The target is a bacterial anti-sigma factor antagonist, with this sequence: MRIESENRSKAVLVHVIGRMDAVTAPEFDQVCTKLIADGAKNLVVDLGQMEYISSAGLRSILAAGKAVKSRGGDLLLCNMKGMVKEIFEISGFLSIFPLYPTADEALSHV

The starting binder is a nanobody: QVQLQESGGGLVQAGGSLRLSCAASGSNISDGLVGWYRQAPGKQREFVAISLEGVEWYAGSVKGRFTISRDNAKNTVYLQMNSLEPEDTAVYYCNVFKDGKAYWGQGTQVTVSA

Predicted structure:
Amino acid sequence: MRIESENRSKAVLVHVIGRMDAVTAPEFDQVCTKLIADGAKNLVVDLGQMEYISSAGLRSILAAGKAVKSRGGDLLLCNMKGMVKEIFEISGFLSIFPLYPTADEALSHV
Amino acid sequence: QVQLQESGGGLVQAGGSLRLSCAASGSNISDGLVGWYRQAPGKQREFVAISLEGVEWYAGSVKGRFTISRDNAKNTVYLQMNSLEPEDTAVYYCNVFKDGKAYWGQGTQVTVSA
């Protein structure tokens, strides 16, 4: 799994590439913790290159969302497709976190 | 293979409390994403609370009043509902997501009178 982040005016855009499972989810946790500690208020998580997510990965998304919410911000999702989108739909996560077709659209809602 | 049965709903006055239970059978749900949803008449089903591996999230309208919990030994999920308001009136559904599948109970009615 690879994580790439970029600062934008009102959020940090976080790209998650590959598989997010029990082995790799702790890296996502560490990245998000550091971004929030460095002052990120909103996170836009781009899942367009995510191939797989497990329950451990869903837990890490939920934990990151809770962390930004506690500081008055939001976690937004974008670019989700295929089986990953189905997992988020079936798990109920799209009732908790907003999903946008593109990163630019998600960023316009922060 | 998971079957869910809610119980504990009923009629209660505003300011009162209820505890909903959701008994699971067929498979262990301790590693599942568990949650409560509700649907008021004429409205879409809405998120209330979820729990996954020690992480909990609540809808803003119920935060501080409702508590999700579970007893893994009994394979059961709970929703403690305090300081109930008429706007909490709905059918409450238990939900479990496990092994790529979502399971729903039949629902239990909660009615909060003014």
């Amino acid at each position: 799994m690879r994580i790439e982040s970029e600062n934008r005016s009102k959020a940090v855009l976080v790209h998650v590439i590959g598989r997010m499972d029990a082995v790799t989810a702790p890296e996502f946790d560490q990245v998000c913790t550091k971004l929030i500690a460095d002052g990120a208020k909103n996170l836009v998580v781009d899942l367009g290159q995510m191939e797989y997510i497990s329950s451990a990965g869903l837990r890490s998304i939920l934990a990151a969302g809770k962390a930004v919410k506690s500081r008055g911000g939001d976690l937004l999702l974008c670019n989700m497709k295929g089986m990953v989108k189905e997992i988020f739909e079936i798990s109920g996560f799209l009732s908790i976190f907003p999903l946008y077709p593109t990163a630019d659209e998600a960023l316009s809602h922060v | 293979q998971v079957q869910l049965q809610e119980s504990g709903g009923g009629l209660v006055q505003a300011g009162g409390s209820l505890r909903l239970s959701c008994a699971a059978s067929g498979s262990n749900i301790s590693d599942g994403l568990v949650g409560w949803y509700r649907q008021a008449p004429g409205k879409q089903r809405e998120f209330v609370a979820i729990s996954l591996e020690g992480v909990e999230w609540y809808a803003g309208s119920v935060k501080g009043r409702f508590t999700i919990s579970r007893d893994n030994a009994k394979n059961t999920v709970y929703l403690q509902m305090n300081s109930l308001e008429p706007e909490d009136t709905a059918v409450y559904y238990c939900n479990v997501f496990k092994d790529g599948k979502a399971y729903w109970g039949q629902g239990t009615q909660v009615t909060v009178s003014a």

Residues are numbered sequentially along each chain, without an antibody numbering scheme. The site is mostly helical and draws on two stretches of the target. The first includes hydrophobic L58 and L62 and positively charged R59 and K66; the second includes I90, S91, F93 and I96. The nanobody's CDR2 loop lies along the first and reaches the target's I96, as does framework residue F47. Its CDR1 touches the target's F93, and its CDR3 meets the area around I90.

All the structures and binding changes here are a computer's predictions, not laboratory observations. Each candidate makes substitutions in the current lead, the best nanobody so far, and is compared with it.

What happens with L33→M/F97→L, in the nanobody's CDR1 and CDR3? Predicted affinity falls. In the starting design, L33 touches the target's F93, while the binder's F97 rests against L58, I87, I90 and S91. The candidate cannot be placed reliably on the target, so its contacts are unknown and neither substitution can be singled out.

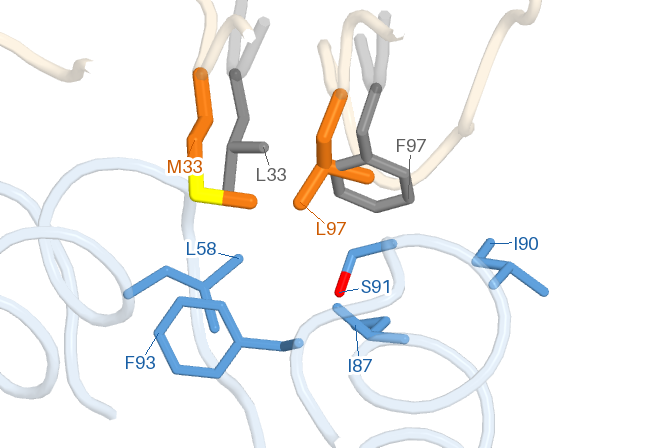
F97→L and L33→M near the target's L58, I87, I90, S91 and F93, with old side chains gray, new ones orange and target residues blue. Here and below, any dashes link polar atoms that lie close in one sampled model; only those that persist from model to model count as bonds in the text.

How does L52→T/V55→H fare in CDR2? The pair is computed to be unfavorable. T52 keeps the contact with the target's R59 but loses L58. V55 lay against the target's R59, L62 and A63, whereas H55 reaches only A63. New contacts elsewhere, including a hydrogen bond from the binder's D31 to R59, apparently do not make up for the lost hydrophobic packing.

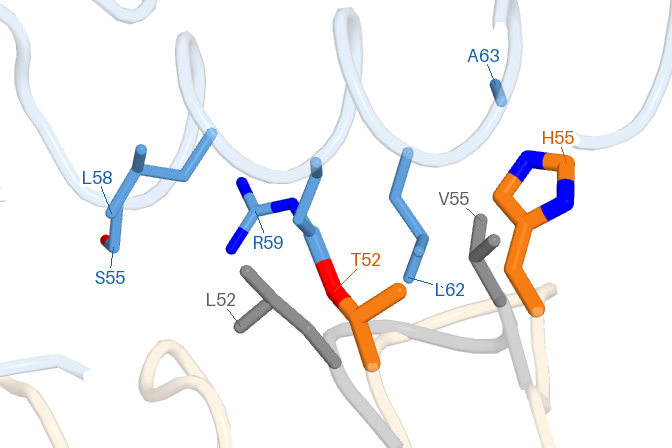
V55→H and L52→T beside the target's L58, R59, L62 and A63.

What about V55→N/G100→S? It is predicted to impair binding, and no dependable bound structure emerges. In the lead, CDR3 residue G100 only grazes the target's I90, while V55 covers R59, L62 and A63. Putting a polar amide on that largely nonpolar patch is the likelier cost, though the pair leaves this unproven.

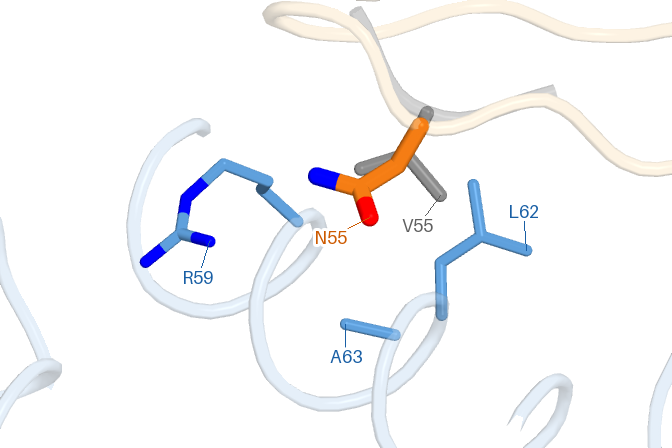
V55→N with the target's R59, L62 and A63.

Does I50→V/E56→S, also in CDR2, make a difference? Predicted affinity is essentially unchanged, and the starting design remains the lead. Valine is a little smaller than isoleucine but still meets the target's L62 and I96. The hydrogen bond from position 56 to the target's K66 survives too, plausibly because it involves the backbone.

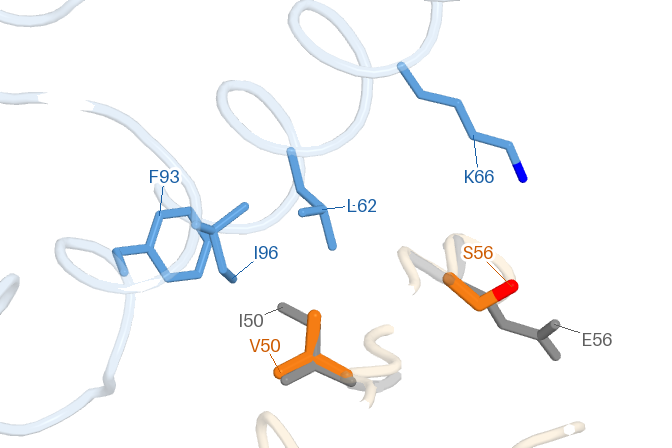
I50→V and E56→S near the target's L62, K66, F93 and I96.

What does F97→M do in the binder's CDR3? Predicted affinity drops. Methionine touches the same target residues as phenylalanine, L58, I87, I90 and S91, and the binder even gains contacts elsewhere with S55, G92 and F93. The contacts do not explain the decline.

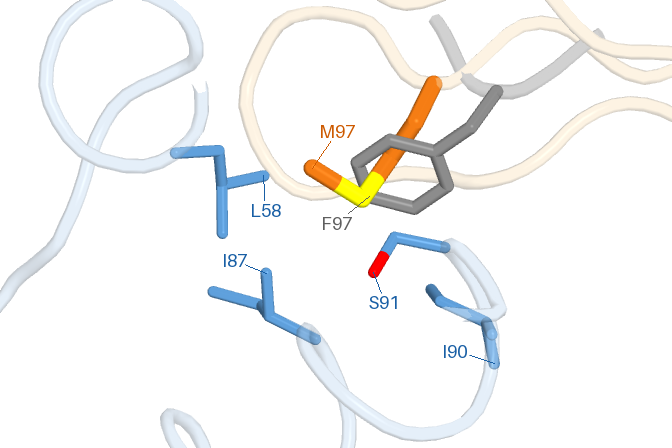
F97→M among the target's L58, I87, I90 and S91.

And E53→K, a charge reversal in CDR2? This is predicted to improve binding. Like glutamate, lysine lies against the target's R59 and keeps a backbone hydrogen bond to it, but it also reaches the target's S55. Replacing an acid beside an arginine might look costly, yet E53 made no salt bridge there, and the gain may come from lysine's longer reach. The candidate becomes the current lead.

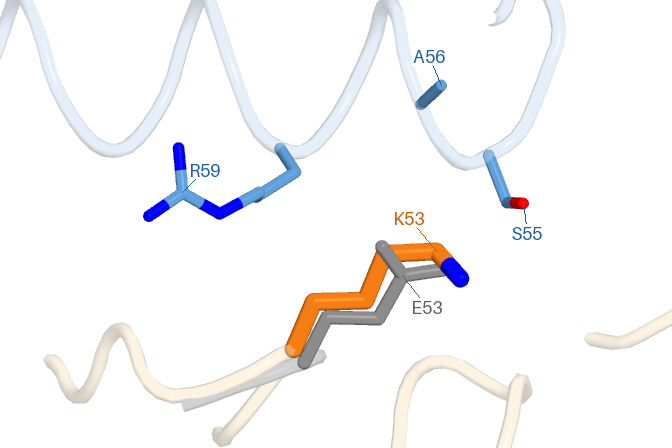
E53→K next to the target's S55, A56 and R59.

How does the target respond to I50→E/V55→E? Predicted affinity falls sharply, and the candidate has no trustworthy placement. In the lead, both residues touch the target's L62, with I50 also on I96 and V55 on R59 and A63. Burying carboxylates against this surface would strip them of water, a cost the nearby positive charges probably cannot repay.

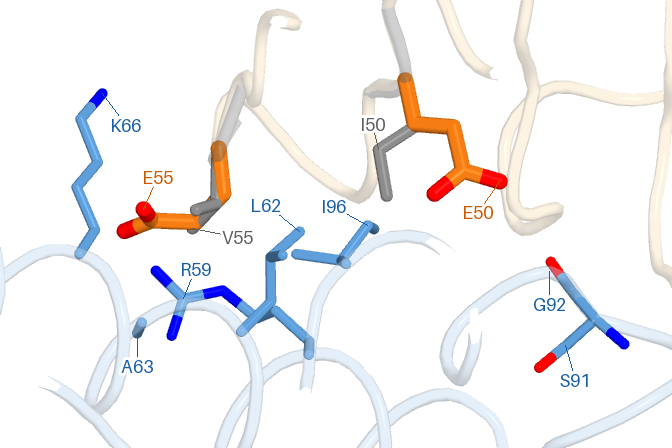
V55→E and I50→E, overlaid on the earlier pose, near the target's R59, L62, A63 and I96.

What comes of F97→W/A102→T in CDR3? The combination is computed to be strongly unfavorable. Tryptophan keeps phenylalanine's target contacts and adds S55, while T102 trades alanine's packing against the target's I90 for a hydrogen bond to its backbone. The larger ring may fit awkwardly, but the contacts show no clear cause and the two effects cannot be separated.

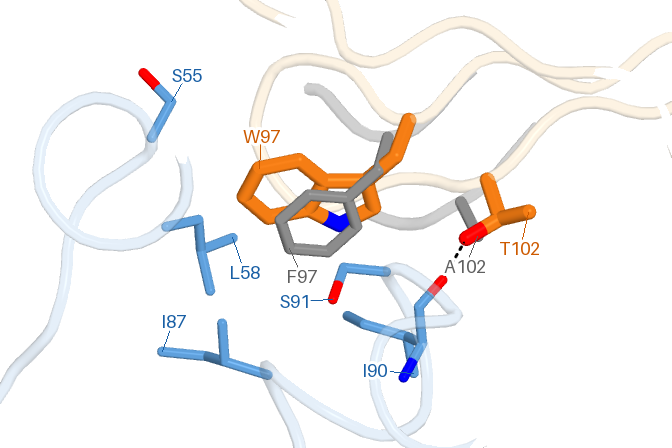
F97→W and A102→T with the target's S55, L58, I87, I90 and S91.

What is the effect of L52→M alone? It is predicted to impair binding severely. Leucine sits against the target's L58 and R59; methionine keeps R59 but exchanges L58 for the small, polar S55. Threonine lost L58 too. Since methionine is itself hydrophobic, the inference is that this spot depends on leucine's shape as well as its nonpolar character.

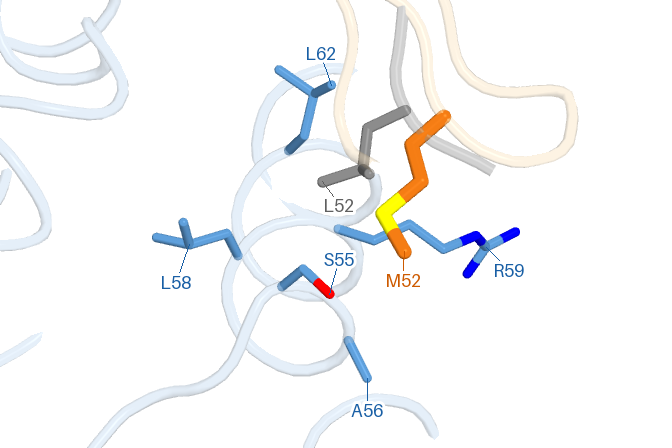
L52→M beside the target's S55, L58, R59 and L62.

How about L52→I/V55→S? Predicted affinity drops steeply, and the binding arrangement is left uncertain. Isoleucine branches closer to the backbone than leucine, which could spoil the fit against the target's L58. Serine offers less nonpolar surface than valine to the target's L62 and A63. Either change, or both, could be responsible.

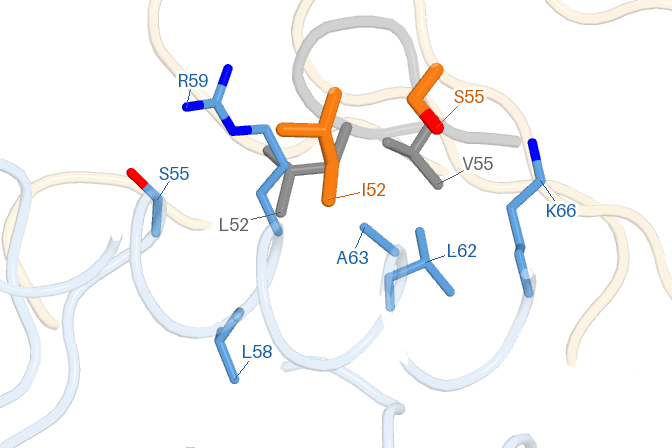
L52→I and V55→S near the target's L58, R59, L62 and A63.

What does A102→R bring to CDR3? It is computed to be roughly neutral and is not carried forward. Arginine rests against the target's I90 as alanine did, and the binder's K53 picks up a contact with the target's A56. The long, charged side chain seems to be accommodated here without finding a polar partner.

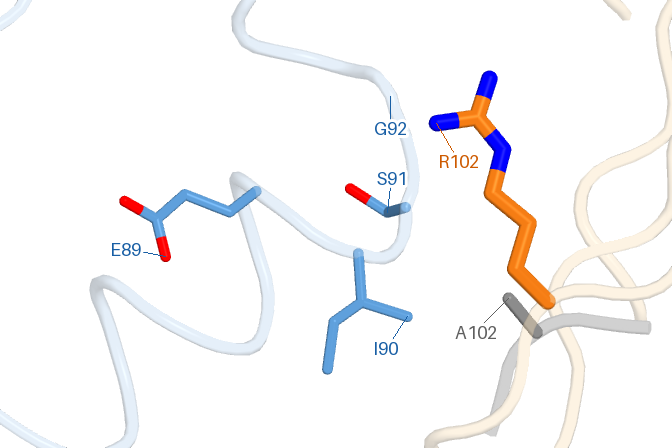
A102→R alongside the target's E89, I90, S91 and G92.

Where does W57→Y/F97→L take the binder? Predicted affinity rises, and both substitutions enter the lead. In CDR2, tyrosine keeps tryptophan's contacts with the target's L62, G65, K66, I96 and F97, giving up only K69. The binder's L97 retains I90 and S91 but no longer reaches L58 or I87, while its I50 gains the target's F93.

The smaller side chains may let the surfaces settle together better, though neither can be credited alone. F97→L was also in the unfavorable pair with L33→M, so its value may depend on the residues around it.

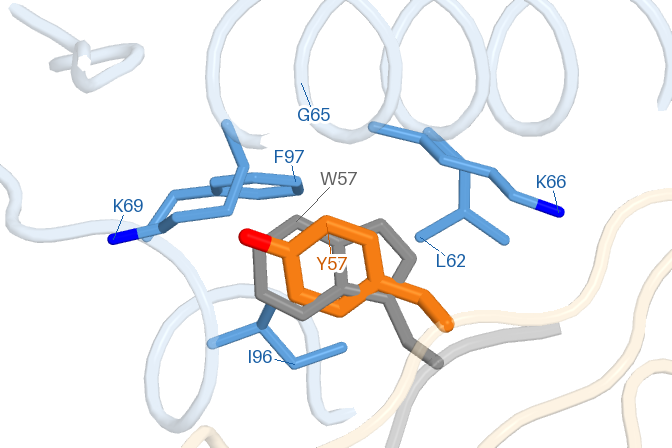
W57→Y against the target's L62, G65, K66, K69, I96 and F97.

What happens with S30→G/A102→R? The pair is computed to be favorable and becomes the current lead. Position 30, in CDR1, has no lasting target contact before or after. A102 only brushes the target's I90 by this stage, whereas R102 lies against it and hydrogen bonds to its backbone.

Elsewhere, the binder's L52 gains the target's L62, its L97 loses I90, and its E56 swaps the backbone hydrogen bond to K66 for a salt bridge. Arginine alone was neutral earlier, so glycine's flexibility or the intervening substitutions may be helping.

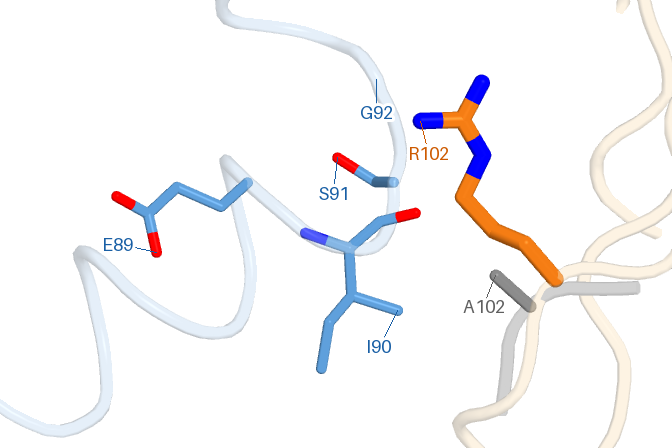
A102→R with the target's E89, I90, S91 and G92.

How does L52→N/E56→Q turn out? It is predicted to impair binding greatly, and no reliable complex is obtained. Asparagine puts a polar group where leucine met the target's L58, R59 and L62. Glutamine lacks the charge needed for the salt bridge with the target's K66. Both losses could plausibly contribute.

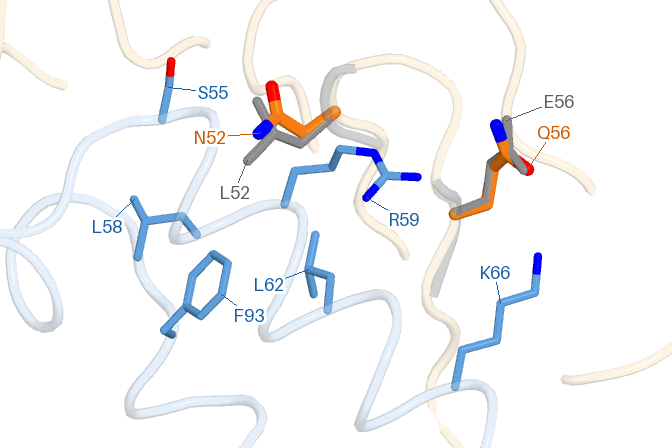
L52→N and E56→Q, overlaid on the earlier pose, near the target's L58, R59, L62 and K66.

What about V55→Y/R102→W? This is computed to be highly unfavorable. Y55 adds the target's K66 to valine's contacts, and W102 spreads over I87, I90 and S91 but loses the hydrogen bond to I90. The whole nanobody shifts: its F47 and I50 leave the target's I96, and I50 also leaves L62. The bulky rings seem to win local contacts at the expense of the central hydrophobic fit.

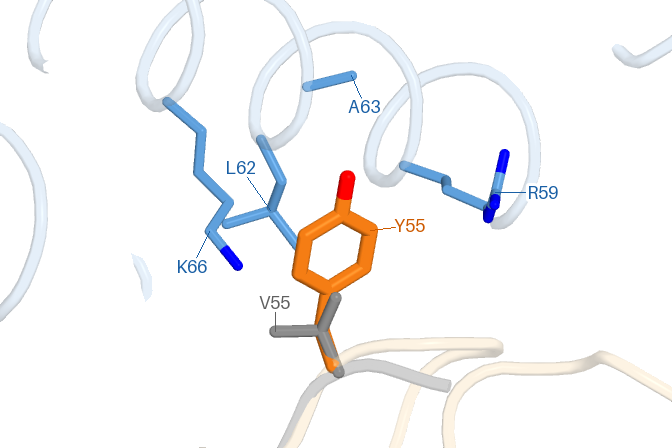
V55→Y by the target's R59, L62, A63 and K66, with the old binder overlaid on the new pose.

What does E56→G do by itself? Predicted affinity falls a long way, and the nanobody's position becomes uncertain. Glycine removes the side chain that pairs with the target's K66 and may also loosen CDR2. Serine was tolerated here alongside I50→V, before the salt bridge appeared, so the cost could reflect lost charge, added flexibility or both.

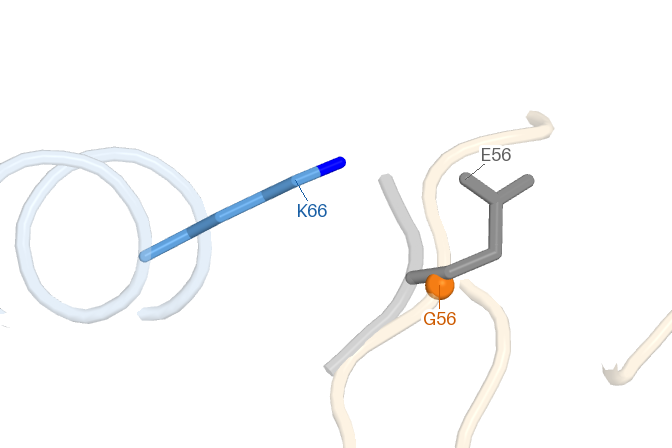
E56→G, overlaid on the earlier pose, beside the target's K66.

Does G100→Y matter in CDR3? Predicted affinity holds about steady, and the lead stays as it is. Despite its size, tyrosine only skims the target's I90, as glycine did. The binder's L97 regains I90, its L52 loses L62, and its E56 returns from a salt bridge to a backbone hydrogen bond with K66. Position 100 appears peripheral, and the salt bridge may not be indispensable.

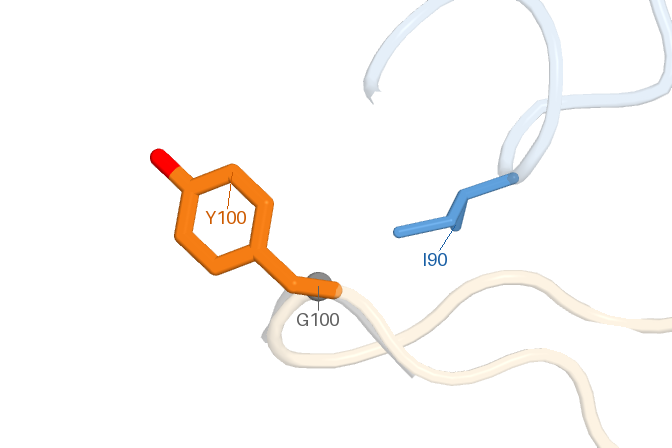
G100→Y near the target's I90.

What follows from L52→Q/E56→L? The pair is computed to be very unfavorable, and the nanobody adopts a different pose. Q52 leaves the target's L58, R59 and L62 to touch M83 and hydrogen bond to its backbone. L56 has no link to K66 and only brushes the target's Y52 and M83. Exchanging nonpolar and polar character at these positions apparently undoes CDR2's match to the helix.

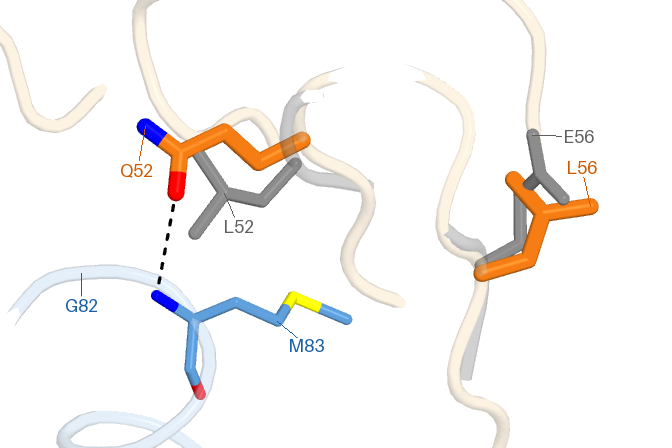
L52→Q and E56→L with the target's G82 and M83, the old binder overlaid on the new pose.

The best design overall carries S30→G/E53→K/W57→Y/F97→L/A102→R. It is predicted to bind far better than the starting nanobody, and its interface is modelled with confidence.

Its sequence is: QVQLQESGGGLVQAGGSLRLSCAASGSNIGDGLVGWYRQAPGKQREFVAISLKGVEYYAGSVKGRFTISRDNAKNTVYLQMNSLEPEDTAVYYCNVLKDGKRYWGQGTQVTVSA

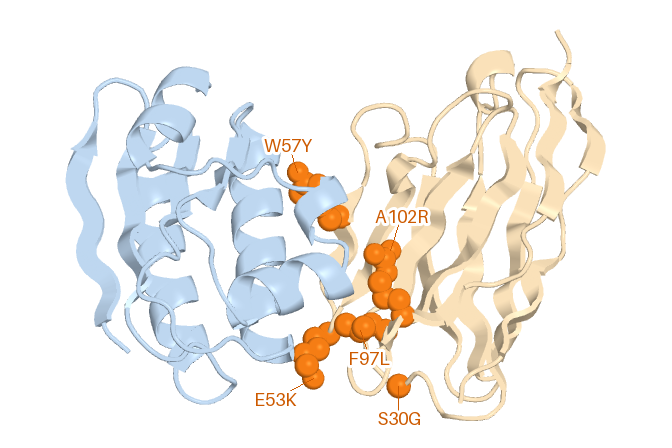
The final complex, with the target pale blue, the binder pale orange and the side chains that differ from the start as orange spheres.

The predictions favor a binder whose CDR2 fits closely over the target's L58, L62 and I96. That means leucine at binder position 52, where every candidate with a replacement did worse, and compact hydrophobic residues at 50 (isoleucine or valine) and 55 (valine). An aromatic ring at 57, tyrosine in the best design, covers the target's L62, G65, K66, I96 and F97, with the binder's F47 also on I96.

Around that core, they favor lysine at binder position 53, along the target's S55, A56 and R59, and glutamate at 56, facing K66. In CDR3, leucine at 97 meets the target's S91 and arginine at 102 bonds to the backbone of I90, though each helped only as part of a pair. Position 100 seems permissive.

The changes to avoid, on these predictions, are acids at binder positions 50 and 55 together, polar or differently shaped residues at 52 and 55, glycine at 56, methionine at 97, and bulky rings that displace the nanobody. Extra contacts alone are a poor guide, since several candidates gain them while predicted affinity falls.